The target is an acyl carrier protein from Lysinibacillus.

Target sequence: MDIREYVLTSLQEKHEIEKLENLDELNYVEEGYVDSFGLVQFVFDLEEQFNITFSDEEMMSKDFQIVGKLIQLIEDKLSNL

Starting nanobody, numbered sequentially along the chain: QVQLQESGGGLVQAGGSLRLSCAVSGITGPVGRMYWYRQAPGKQRELVAIILESEPILYADSAKGRFTISRDNTKNTVYLQMDNLKPEDTAVYYCNALIDGRHYWGQGTQVTVSS

Modelled complex:
């Protein structure tokens, strides 16, 4: 499954995303798409889906909460496999 | 090969307690994050608790104040102490461990809480 498609579909399961503009800049935690428990579950789902791992430091970073930066991080990890 | 073995499940009366254990074997490196999940009949698997290698524990709202996750890194074992159990806690409980870039699941242990 496409990385961007998976990320956006997973976030849309709880909230409707009506704007397609500036999605890469969306902070999905600050905008209420996930809470802290939901974030842990989302990270687990990403790790299983793409067979990758995020460090604890990465998970706690602000960049992790931004859609475009998260997608880039996933892409970078897959390129290093 | 890596294996996760849960134990400590069983039948208990409401208000009672159980302690689940999950022992990891067959590893060549350190165990990372460890999780407890559960799945009740007809429901999706849900996260109960997580323990990070060096960070505090996070719990589902349904578990807060009643459940305590802990780990013994010398035994590569995670525990779930479950107190004040309720019938809605009835489920198969699974542990998961992140080891060398992969998630591994145990086979699960049944917890049944009678009213």
């Amino acid at each position: 499954m496409d990385i961007r498609e998976y990320v956006l579909t997973s976030l849309q399961e709880k909230h409707e995303i009506e704007k397609l503009e500036n999605l890469d800049e969306l902070n999905y935690v600050e905008e209420g798409y996930v809470d802290s428990f939901g974030l842990v579950q989302f990270v687990f789902d990403l790790e299983e889906q793409f067979n990758i791992t995020f460090s604890d430091e990465e998970m706690m970073s602000k960049d992790f909460q931004i859609v475009g930066k998260l997608i880039q991080l996933i892409e970078d990890k897959l390129s290093n496999l | 090969q890596v294996q996760l073995q849960e134990s400590g499940g069983g039948l208990v009366q409401a208000g009672g307690s159980l302690r689940l254990s999950c022992a990891v074997s067959g590893i060549t490196g350190p165990v990372g994050r460890m999780y407890w999940y559960r799945q009740a009949p007809g429901k999706q698997r849900e996260l109960v608790a997580i323990i990070l290698e060096s960070e505090p524990i996070l719990y589902a709202d349904s578990a807060k104040g009643r459940f305590t996750i802990s780990r013994d890194n010398t035994k590569n074992t995670v525990y779930l102490q479950m107190d004040n159990l309720k019938p809605e806690d009835t489920a198969v409980y699974y542990c998961n461990a992140l080891i060398d870039g992969r998630h591994y699941w145990g086979q699960g242990t049944q917890v049944t809480v009678s009213s």

All structures and binding outcomes here come from computation, and none has been measured.

What does phenylalanine in place of Leu52 do in the binder's CDR2? Computed binding goes up, and this design becomes the baseline. Leucine only grazes the target's Asp56, Met59 and Met60, whereas the larger ring rests against target Val40 and Met59, probably filling a hydrophobic gap. Binder Glu55 also picks up a contact with target Met60.

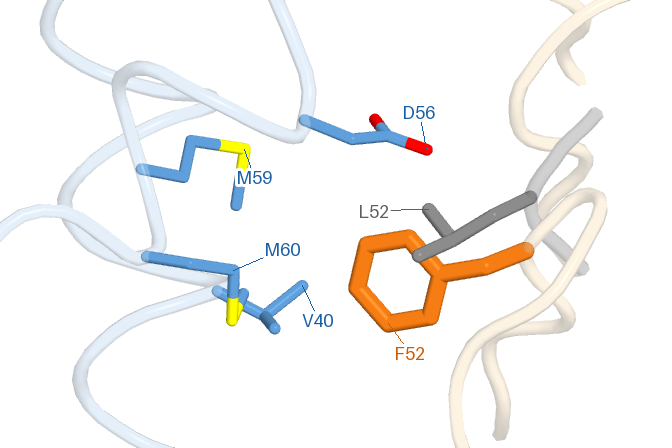
Phenylalanine (orange) in place of Leu52 (gray), with target Val40, Asp56, Met59 and Met60 in blue. Dashes in these pictures mark polar contacts in a single prediction; the text follows the consensus of the predictions, so the two can differ.

How does arginine in place of Glu53, next door, fare? It is predicted to be tolerated, and the baseline stays. A negative charge near target Asp56 disappears, but arginine finds no lasting partner, and binder Glu55 loses target Met60.

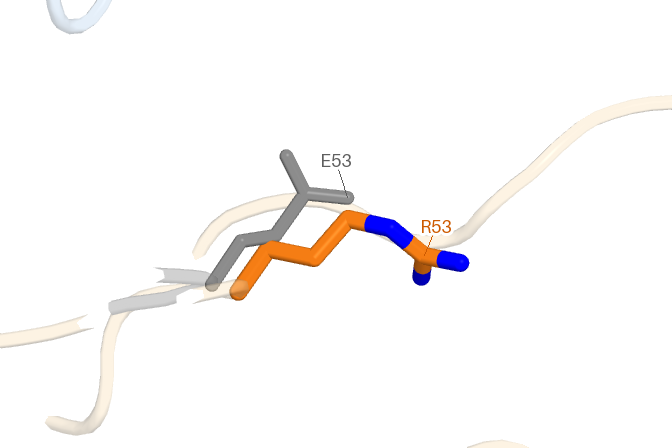
Arginine in place of Glu53, with no target residue close enough to draw.

What about glutamate in place of Arg33 in CDR1, with leucine in place of Phe52? The pair is strongly disfavored by the calculation and is dropped. Arg33 had formed salt bridges with target Glu47 and Asp56, hydrogen-bonded to the target's Phe54 backbone and leaned on its Met59. Now the binder cannot be placed reliably. Glutamate would plausibly repel both acids, though the ring at 52 is lost too.

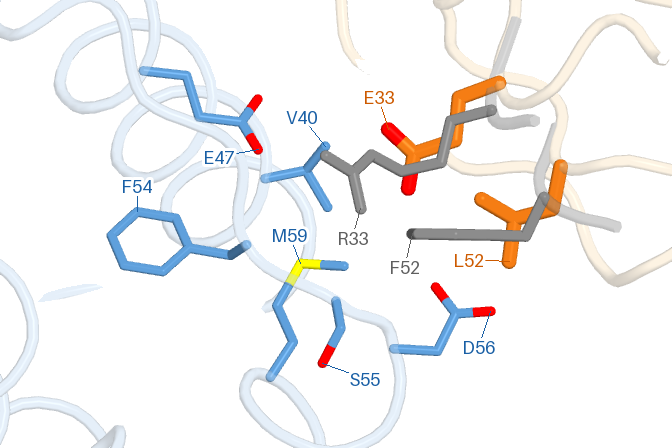
Glutamate in place of Arg33 and leucine in place of Phe52, with target Val40, Glu47, Asp56 and Met59.

What happens with lysine in place of Leu58 in CDR2? Computed binding holds level, so leucine stays. Leucine lies against target Ser36 and Phe37; lysine hydrogen-bonds to that serine and contacts target Phe37 and Val40. Its long carbon stem may stand in for leucine.

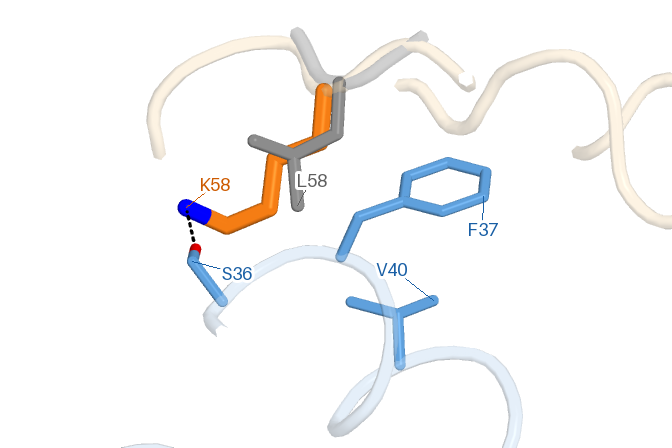
Lysine in place of Leu58, with target Ser36, Phe37 and Val40.

How does tyrosine in place of Phe52 compare? It is expected to reduce affinity and is not kept. Packing against target Val40 and Met59 dwindles to a light touch, and binder Glu55 loses target Met60. The added hydroxyl may be awkward on this largely nonpolar patch.

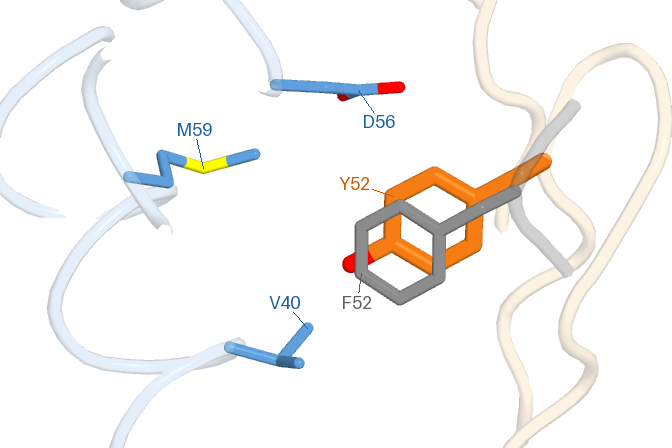
Tyrosine in place of Phe52, with target Val40, Asp56 and Met59.

What does arginine in place of Gly101 do in CDR3? The calculation is indifferent, and the baseline stands. Like glycine, arginine merely brushes Thr53 in a target loop.

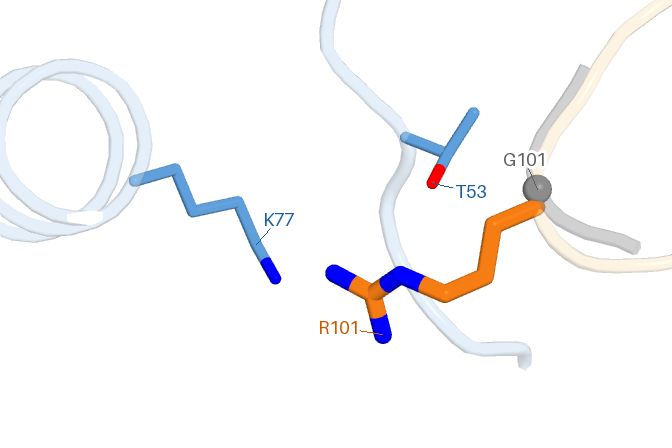
Arginine in place of Gly101, with target Thr53 and Lys77.

What follows from serine in place of Tyr35 in CDR1, plus tryptophan in place of Tyr59 in CDR2? Computed binding goes down sharply, and neither is kept. Tyr59 hardly reached target Phe37, while tryptophan settles against it and target Ser36; the binder's Gly101 backbone also gains a hydrogen bond to target Thr53. Serine, however, gives up Tyr35's contact with target Phe44. Losing that aromatic packing may outweigh the gains, but neither mutation is tested alone.

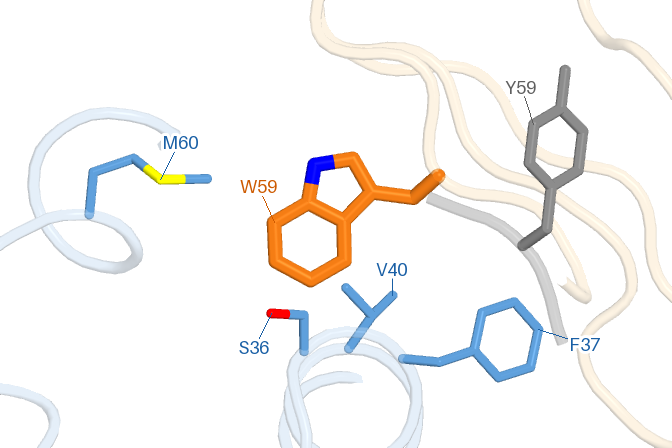
Tryptophan in place of Tyr59, with the old binder laid onto the new pose beside target Ser36, Phe37, Val40 and Met60.

And asparagine in place of Gly101? It is predicted to be tolerated, without displacing the baseline. Asparagine packs against target Thr53 and hydrogen-bonds to it, where glycine made only glancing contact. The new bond may simply replace one with water.

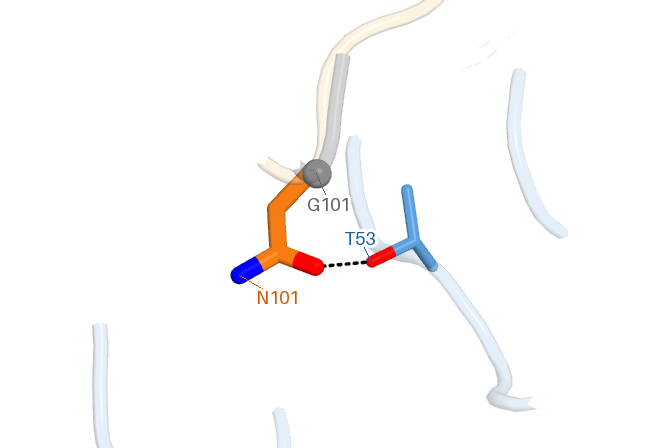
Asparagine in place of Gly101, with target Thr53.

What if arginine in place of Glu53 comes with glutamate in place of Gly101? The combination is expected to enhance affinity, and both mutations enter the baseline. Glu101 makes a backbone hydrogen bond with target Thr53. Arg53 again removes the like charge near target Asp56 without finding a partner, and binder Glu55 loses target Met60. Since arginine alone was neutral, the gain presumably needs Glu101, by itself or in combination.

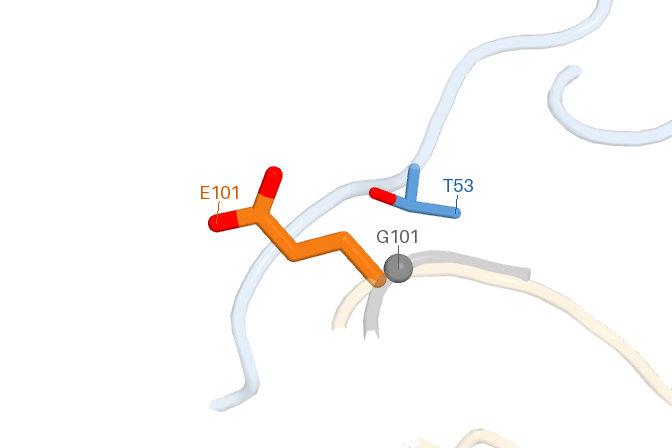
Glutamate in place of Gly101, with target Thr53.

How does glutamine in place of Arg33 fare? It is predicted to be severely damaging and is discarded. No dependable bound arrangement emerges. Glutamine can donate hydrogen bonds but is shorter and uncharged, which suggests that arginine's salt bridges to target Glu47 and Asp56 help anchor the binder.

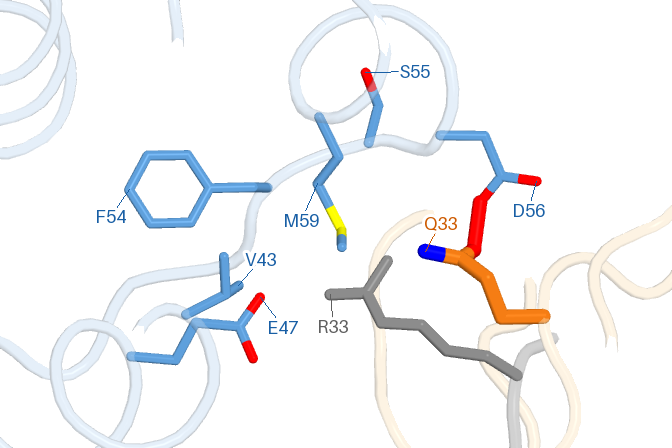
Glutamine in place of Arg33, with target Glu47, Phe54, Asp56 and Met59.

What about isoleucine in place of Leu98 in CDR3? Computed binding is essentially unchanged, and leucine remains. Both isomers sit against target Thr53, so this contact seems to accept either branching pattern.

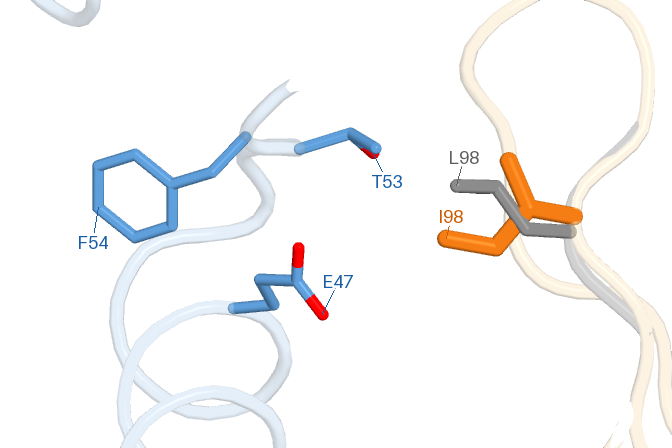
Isoleucine in place of Leu98, with target Glu47, Thr53 and Phe54.

What do lysine in place of Phe52 and asparagine in place of Pro56 do to CDR2? Together they are expected to hurt badly, and the baseline holds. There, Phe52 covers target Val40, Asp56, Met59 and Met60; lysine only skims the aspartate. Asparagine loses proline's faint touch on target Met60. Binder Arg33 also slips off target Met59, and binder Leu98 off target Thr53, where Glu101 trades its hydrogen bond for packing. A new bond from binder Trp105 to target Glu48 does not compensate. The missing ring is a likely cause, though removing proline may also loosen the loop.

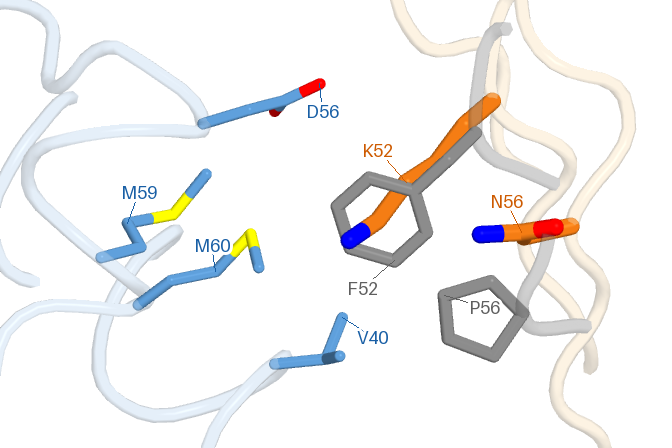
Lysine in place of Phe52 and asparagine in place of Pro56, with target Val40, Asp56, Met59 and Met60.

What happens with glycine in place of Arg33? Computed binding goes down, so arginine stays. Its contacts give way to a backbone hydrogen bond with target Asp56. Binder Ile50 and Leu98 newly reach target Phe37 and Ser55, respectively, but binder Arg45, Phe52 and Asn96 lose target Glu48, Met59 and Phe44. The lost salt bridges probably matter, although they do not explain why glycine costs less than glutamine.

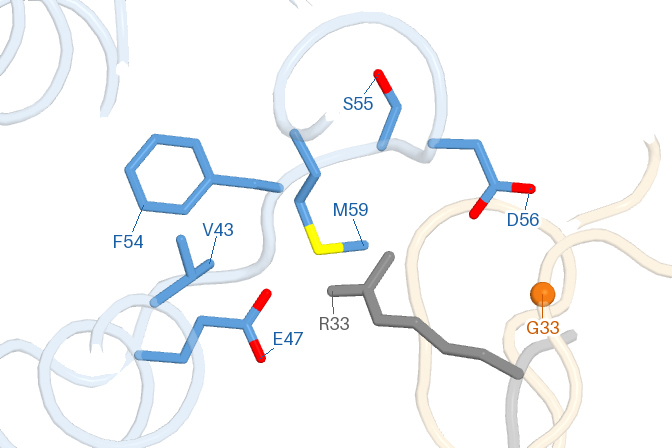
Glycine in place of Arg33, with target Glu47, Phe54, Asp56 and Met59.

How does leucine in place of Ile50 in CDR2 compare? The calculation strongly disfavors it, and it is set aside. Either side chain touches target Val40, but the neighbors shift: binder Phe52 loses that valine, and binder Leu58 moves onto it from target Phe37. Binder Glu101 also loses its bond to target Thr53. Isoleucine's shape may keep the surrounding side chains in position.

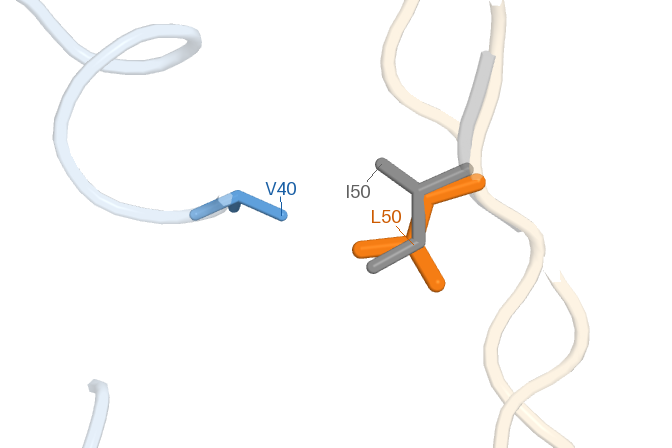
Leucine in place of Ile50, with target Val40.

What about tryptophan in place of Phe52 with valine in place of Leu58? This design is expected to reduce affinity greatly and goes no further. Tryptophan retains target Asp56 and Met59 but not Val40 or Met60, valine loses target Ser36 and Phe37, and binder Glu101 no longer bonds to target Thr53. One may be too bulky and the other too short, but their effects cannot be separated.

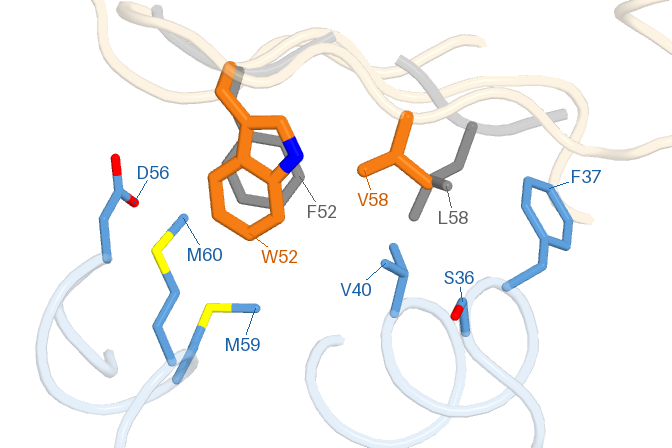
Tryptophan in place of Phe52 and valine in place of Leu58, with target Ser36, Phe37, Val40, Asp56, Met59 and Met60.

What does threonine in place of Met34 do in CDR1? It is predicted to be advantageous and joins the baseline. Neither residue makes sustained contact with the target, but neighboring binder Tyr35 now reaches target Val40. The effect is probably indirect, perhaps through altered packing within the nanobody.

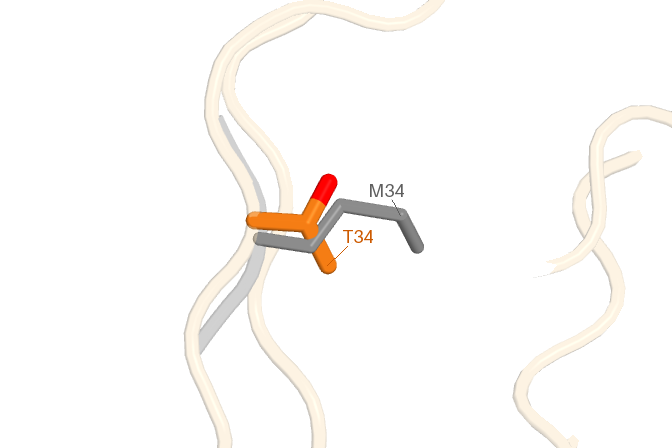
Threonine in place of Met34, with no target residue close enough to draw.

The best design overall carries Thr34, Phe52, Arg53 and Glu101, and the calculation strongly favors it over the start, with a confidently predicted interface.

Final sequence: QVQLQESGGGLVQAGGSLRLSCAVSGITGPVGRTYWYRQAPGKQRELVAIIFRSEPILYADSAKGRFTISRDNTKNTVYLQMDNLKPEDTAVYYCNALIDERHYWGQGTQVTVSS

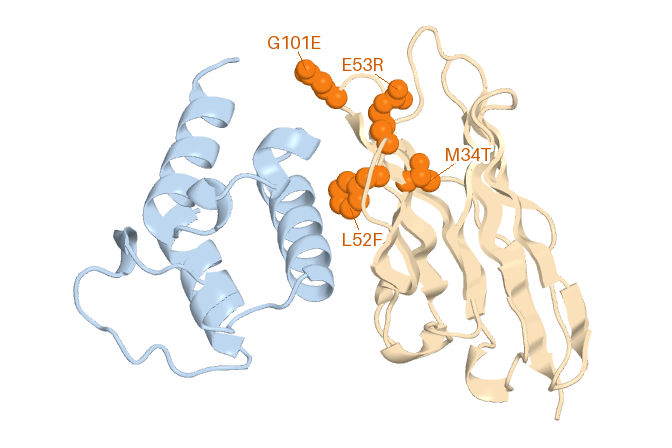
The final complex, with the target pale blue, the binder pale orange and side chains that differ from the start as orange spheres.

For this target, the predictions favor a close hydrophobic fit alongside positive charges. Binder Arg33 pairs with target Glu47 and Asp56, and binder Arg45 with target Glu48. The binder's nonpolar Leu47, Ile50, Phe52 and Leu58 together cover the target's helical Phe37, Val40, Met59 and Met60, while binder Tyr35, Tyr37, His103 and Trp105 gather rings around target Phe44. Threonine at binder position 34 is favored, as is Glu101 together with Arg53. Position 58 tolerates lysine, and 98 isoleucine.

The predictions argue against replacing the binder's Arg33, adding a hydroxyl to its Phe52 or exchanging its Ile50 even for leucine. Less certainly, because those mutations came in pairs, they also discourage lysine or tryptophan at 52 and short side chains at 35 and 58.